The binder covered a mostly helical surface of a UPF0175 family protein from Chloroflexota. An arginine-flanked hydrophobic patch ran into a methionine-rich loop and on to a helix lined with alanines and acidic residues. All structures and binding effects described here were predicted by computer, and none was measured in a laboratory.

Target sequence: MSSTHLELSAEWVNVLRPLADRSLDSFVKELAVLELYRRHLVSGGKAAELLGMERFEFIRYASRLGIPFMDMSPEEMADEAALVQTLR

Starting binder, a 92-residue minibinder: SSPIKNFFNAVLKEIELIEKEIKKSKNKEKLVNEVFDFVEEEVVGGEFKEIKKEIRKKKNLSEEQKEELIKEIEEYEKDLKKLREEYLKKYS

This is the structural model for those sequences.
């Protein structure tokens, strides 16, 4: 497995560095992984692996940031359940 | 019930995946409680609470149909509580 290097312009660094509560590298990696997880592009297990966290640790952390553990719309689920009921 | 059942099965699968961490934990009972506290808050106090609320609003369902769906959800809540007890017996 190989790694790659990414370069950020000074403009990017100037915006990101005051917002980071840790090294810029770690901050950017976390933002990327959280967004991939939020979009269902990686699993909770894979996201945890990428960040060096235990699975439950990551899931709980993401939930505290407002990324839901289970991404299901209650209204949509109720609509589908109601439809199934009325077809009986 | 099919979409609600599928949601609940996904919750159960996630707990199964986390069980690997419970097996490795130095304090298994504490971790079981933390996991189930979290899952119960997110599922029972969150998603299921909101789905029951939305079901009660449905104008195209009779009161009997609403009650049937809510009873199904409440059975899953009981199943989750029973599963917690099973995990505590296994890991405490």
């Amino acid at each position: 497995m190989s790694s790659t290097h990414l370069e950020l312009s000074a403009e990017w660094v100037n915006v990101l560095r005051p917002l980071a509560d840790r090294s810029l590298d770690s901050f950017v990696k976390e933002l990327a992984v959280l967004e991939l997880y939020r979009r269902h592009l990686v699993s909770g297990g894979k996201a945890a692996e990428l960040l060096g966290m235990e699975r439950f640790e990551f899931i709980r952390y993401a939930s505290r940031l407002g990324i839901p553990f289970m991404d299901m719309s209650p209204e949509e689920m109720a609509d589908e359940a109601a439809l199934v009921q009325t077809l009986r | 019930s099919s979409p609600i059942k599928n949601f609940f099965n996904a919750v159960l699968k996630e707990i199964e995946l986390i069980e690997k961490e419970i097996k490795k934990s130095k304090n298994k009972e504490k971790l079981v409680n933390e996991v189930f506290d979290f899952v119960e808050e997110e599922v029972v106090g969150g998603e299921f609470k909101e789905i029951k609320k939305e079901i009660r609003k449905k104008k195209n369902l009779s009161e009997e149909q609403k009650e049937e769906l809510i009873k199904e959800i409440e059975e899953y809540e009981k199943d989750l509580k029973k599963l917690r007890e099973e995990y505590l017996k296994k890991y405490s």

The binder's first two helices straddled target Phe56, Ile59 and Phe69, while its N-terminus, the end of helix 2 and helix 3 reached the target helix beginning at Pro74. This design was the initial reference, the best so far against which each variant was judged.

## Variant 1: E34R+E42R+E50D

E34R+E42R+E50D was predicted to weaken binding greatly. Binder Glu34 had formed a salt bridge with target Arg60, Glu42 had hydrogen-bonded to target Ser63, and Glu50 had touched target Pro74. No reliable complex emerged. Placing arginine opposite arginine was a plausible cause, though its effect was not isolated.

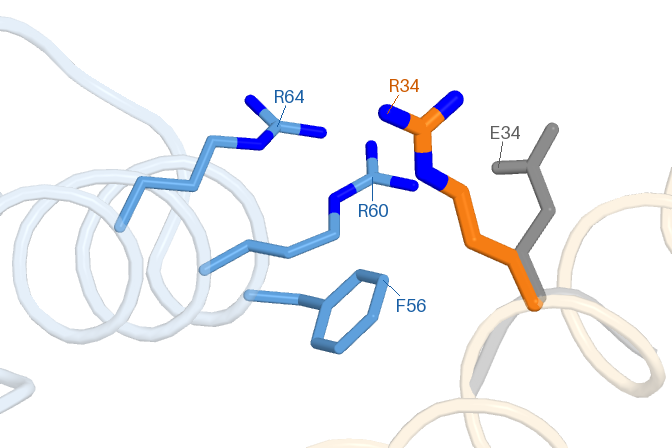
E34R laid onto the reference pose near target Phe56, Arg60 and Arg64, with the old side chain gray, the new one orange and target residues blue. In every panel, a dashed line is a polar contact in that particular model; the text goes by what most predictions agree on, which may be fewer bonds.

## Variant 2: E14D+E21M+V35F

With E14D+E21M+V35F, the design was expected to be a much weaker binder, and its placement became uncertain. Binder Glu14 had paired with target Arg55, Glu21 had hydrogen-bonded to the backbone of target Arg55 and Phe56, and Val35 had rested against that phenylalanine. Aspartate may have fallen short, methionine lacked the carboxylate, and the added ring may have crowded the site.

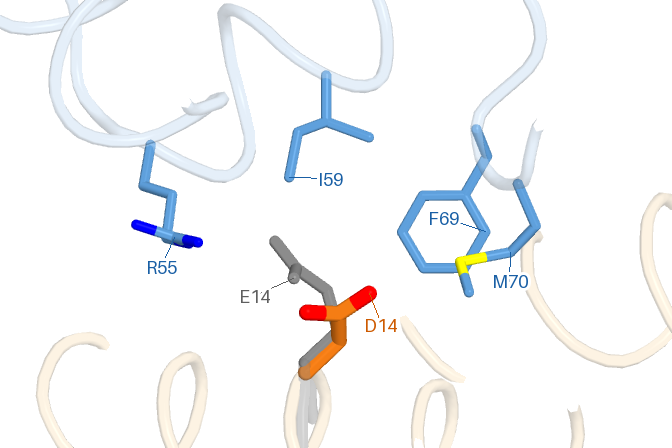
E14D superimposed on the reference pose beside target Arg55, Ile59, Phe69 and Met70.

## Variant 3: P3D+I51E

A large loss of binding was predicted for P3D+I51E, which gave no dependable binding mode. Binder Pro3 had lain against target Glu80 and Ala81, and Ile51 against target Pro74 and Met77. Both substitutions brought negative charge to an already acidic helix, and either could have been responsible.

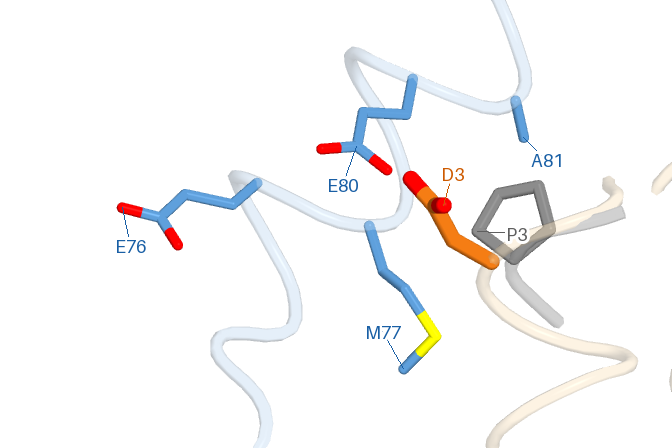
P3D placed on the reference pose near target Glu76, Met77, Glu80 and Ala81.

## Variant 4: L17I+E34Q

L17I+E34Q was expected to be a weaker binder. Binder Ile17 still touched target Arg55, as leucine had, but Gln34 only grazed target Phe56 and Arg60. The lost salt bridge seemed the likelier explanation, since an amide cannot balance arginine's charge.

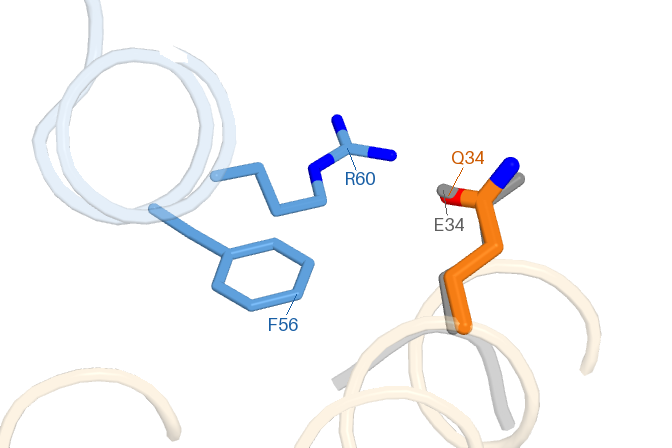
E34Q beside target Phe56 and Arg60.

## Variant 5: E34R+E42A

The pair E34R+E42A was predicted to weaken binding severely, leaving no convincing complex. Binder Arg34 again replaced the partner of target Arg60 with a like charge, while Ala42 could not supply glutamate's hydrogen bond to target Ser63. Their separate costs remained unknown.

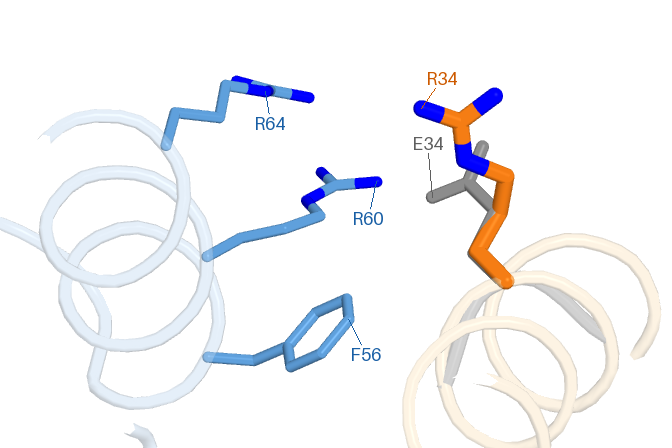
E34R overlaid on the reference pose near target Phe56, Arg60 and Arg64.

## Variant 6: I55P

I55P was predicted to weaken binding. Binder Ile55 had only brushed target Ala78, and proline made similarly faint contact with Ala78 and Asp79, yet the binder adopted a different pose. Proline lacks the amide hydrogen that a helix needs, so distortion of helix 2 probably mattered more than the contacts.

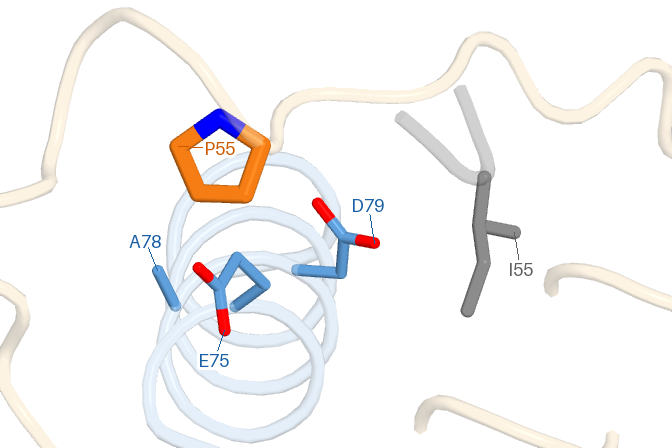
I55P near target Glu75, Ala78 and Asp79, with the old binder laid onto the new pose.

## Variant 7: A10F+E42L+E54Q

The design carrying A10F+E42L+E54Q was expected to be a far weaker binder and could not be placed reliably. Binder Ala10 had just reached target Met70, perhaps leaving little room for a ring. Leu42 could not hydrogen-bond to target Ser63. Gln54 removed a like charge beside target Glu75, but any benefit was hidden in the combination.

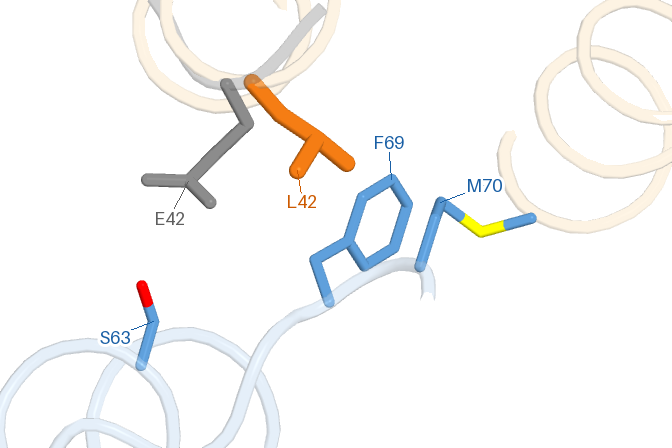
E42L set on the reference pose beside target Ser63, Phe69 and Met70.

## Variant 8: I51V+E54M+I55F

I51V+E54M+I55F was predicted to strengthen binding and became the reference. The pose shifted, and binder Val51 kept target Met77 but left Pro74. Met54 also met Met77, replacing a glutamate that had sat close to target Glu75, and Phe55 reached target Glu80 and Ala81. Less repulsion and more nonpolar contact were reasonable explanations, although no single substitution could be credited.

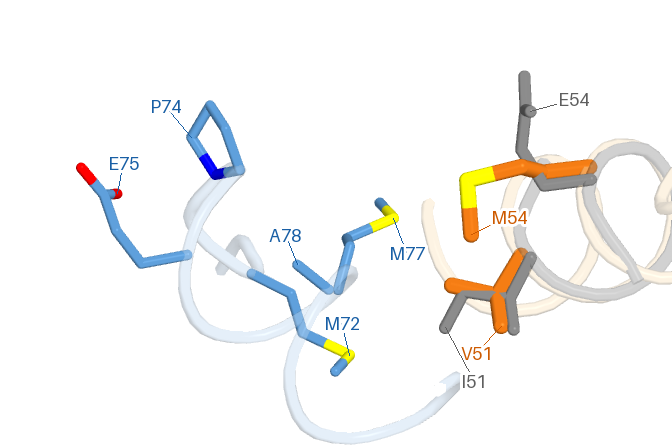
I51V and E54M near target Met72, Pro74, Glu75, Met77 and Ala78.

## Variant 9: N60G

Predicted binding was essentially unchanged by N60G, which was not kept. In the binder's loop, Asn60 had made only glancing contact with target Gln85, whereas glycine hydrogen-bonded to it through the backbone. That bond at the interface edge apparently added little.

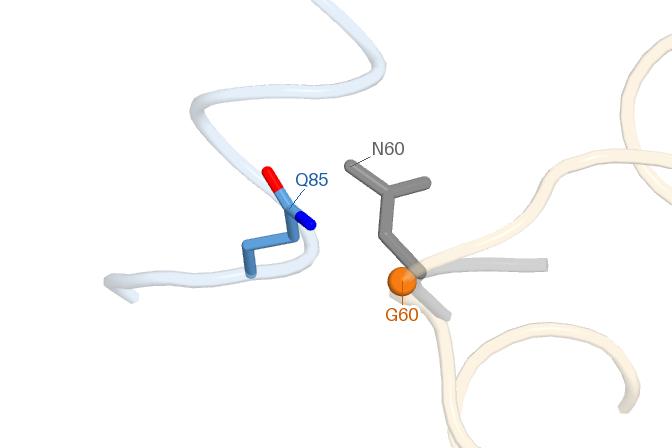
N60G beside target Gln85.

## Variant 10: P3Y

The P3Y variant was expected to be a weaker binder. Binder Pro3 had contacted target Glu76, Asp79 and Glu80, while tyrosine lay against Met72 and Glu80 and made a backbone hydrogen bond to the latter. Neighboring binder Ile4 lost its own contact with Met72 and its hydrogen bond to Glu80, suggesting that the large ring had merely displaced it.

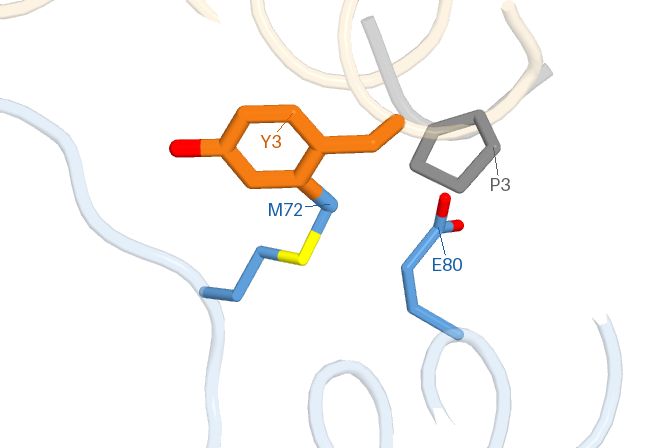
P3Y near target Met72 and Glu80, with the old binder superimposed on the new pose.

## Variant 11: I4K

I4K was predicted to weaken binding sharply. Binder Ile4 had touched target Met72 and Glu80. In a shifted pose, lysine lay against target Met77 and Ala81 without forming a salt bridge, and binder Pro3 left target Glu76 and Asp79. Despite the nearby acids, this site seemed to suit a nonpolar side chain.

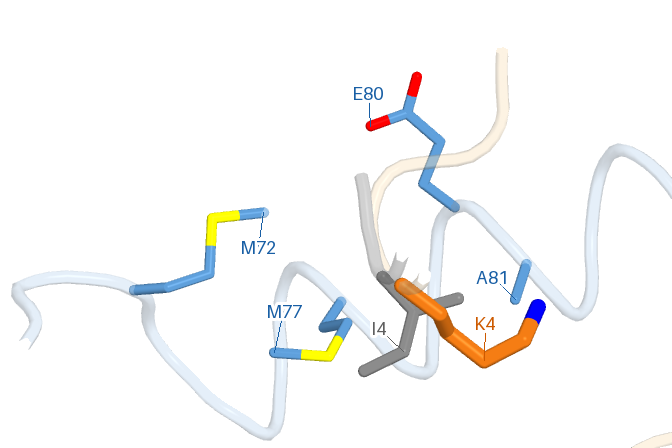
I4K among target Met72, Met77, Glu80 and Ala81.

## Variant 12: F7R+F38Y+L61F

A much weaker binder was expected from F7R+F38Y+L61F, for which no trustworthy pose was found. Binder Phe7 had lain along target Met70, Asp71 and Met72, Phe38 had nestled among target Phe56, Ile59, Arg60, Ser63 and Phe69, and Leu61 had touched target Gln85. A charge among methionines or a hydroxyl in the hydrophobic patch could have been costly, as could the bulkier Phe61.

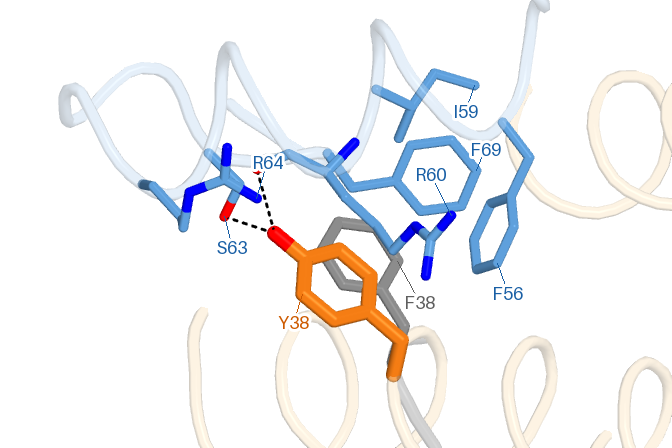
F38Y surrounded by target Phe56, Ile59, Arg60, Ser63, Arg64 and Phe69.

## Variant 13: F7Y

F7Y was expected to be a stronger binder and was carried forward as the reference. Binder Tyr7 kept target Met70 and exchanged Asp71 and Met72 for Met77, while the pose shifted to bring binder Pro3 and Ile4 onto target Ala81. Aromatic rings sit well against methionine, but no hydrogen bond appeared for the hydroxyl, so the contacts only partly explained the advantage over phenylalanine.

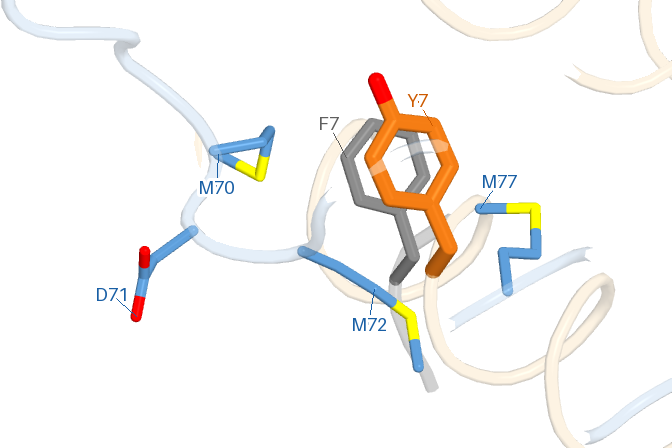
F7Y beside target Met70, Asp71, Met72 and Met77.

## Variant 14: M54L

M54L left predicted binding about the same and was not adopted. Binder Leu54 touched target Pro74, Glu75 and Ala78 just as methionine had, so either uncharged side chain appeared adequate.

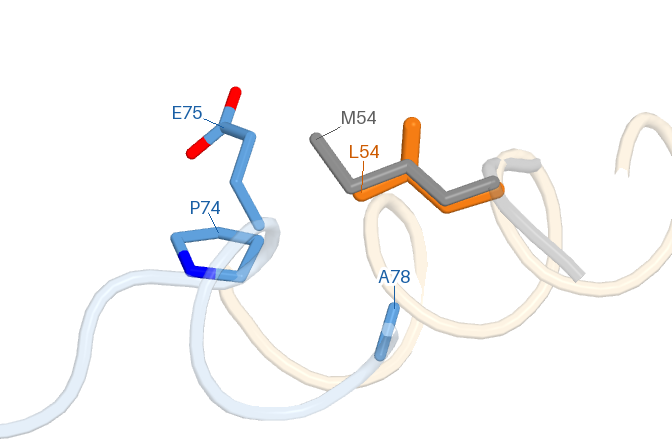
M54L against target Pro74, Glu75 and Ala78.

## Variant 15: V51A+M54L

For V51A+M54L, binding was predicted to be comparable, and the reference stayed. Binder Ala51 held only target Met77, where valine had also reached Pro74 and Ala78, and Leu54 lost steady contact. As the pose shifted, binder Ser2 gained a hydrogen bond to target Glu80, which may have helped offset the losses.

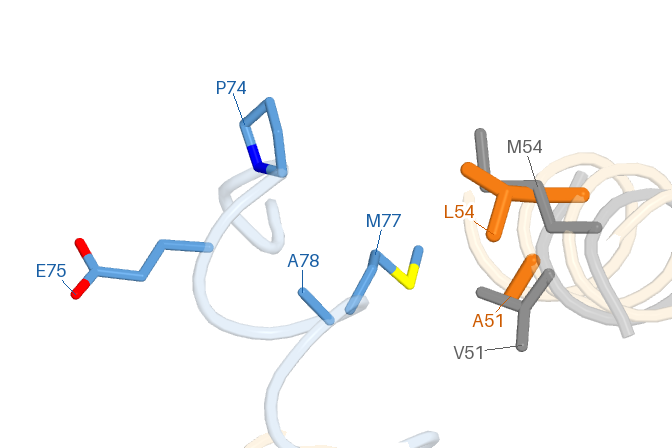
V51A and M54L near target Pro74, Glu75, Met77 and Ala78.

## Variant 16: V51A+F55I

V51A+F55I was predicted to strengthen binding and became the reference. Binder Ala51 retained target Pro74 and Met77, while the restored Ile55 kept Ala78 and gave up Ala81. Binder Leu69 now reached that alanine, and binder Glu47 met target Ser73. Smaller side chains may have let helix 2 seat better, though neither substitution was tested alone.

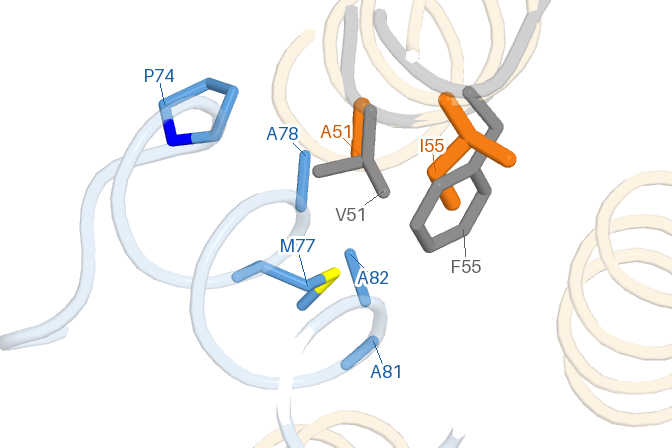
V51A and F55I near target Pro74, Met77, Ala78, Ala81 and Ala82.

## Variant 17: E42Q

E42Q made no appreciable difference to predicted binding and was not retained. Binder Gln42 preserved glutamate's hydrogen bond to target Ser63 and its contact with Phe69, implying that the charge was dispensable here.

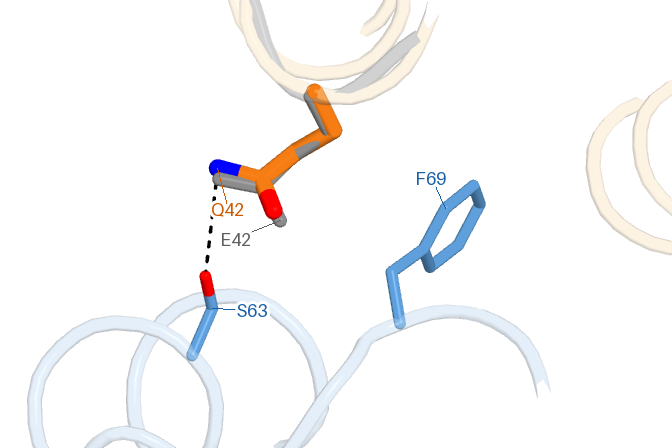
E42Q beside target Ser63 and Phe69.

## What the predictions favored

The best design was variant 16, which differed from the start by F7Y+I51A+E54M. It was expected to be a far stronger binder, with a confidently modelled interface.

Final binder: SSPIKNYFNAVLKEIELIEKEIKKSKNKEKLVNEVFDFVEEEVVGGEFKEAKKMIRKKKNLSEEQKEELIKEIEEYEKDLKKLREEYLKKYS

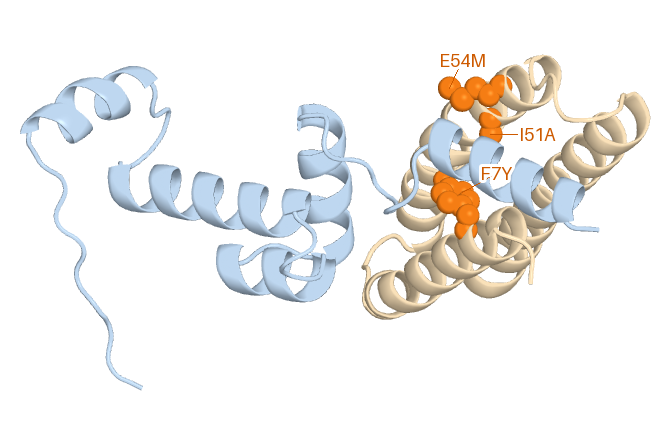
The final complex, with the target pale blue, the binder pale orange and side chains differing from the start as orange spheres.

Around target Phe56, the predictions favored keeping a hydrophobic center of binder Ile18, Leu31, Val35 and Phe38. It was edged by Glu14 and Glu34 pairing with target Arg55 and Arg60, by Glu21 bonding to the target backbone, and by glutamate or glutamine at binder position 42 for target Ser63. Much of this support came from combined substitutions or unchanged contacts.

Toward target Met70 and Met77, the predictions favored binder Tyr7, with compact Pro3 and nonpolar Ile4 beside it. Along the target helix from Pro74, the best combination had small Ala51, uncharged Met54 and Ile55, with binder Lys58 pairing with target Asp79.

The clearest things to avoid were lysine at binder position 4, tyrosine at 3 and proline at 55. Removing the acid at 34, losing the hydrogen bond at 42, or placing a charge at 7 or 51 also accompanied weaker predicted binding, though always alongside other substitutions.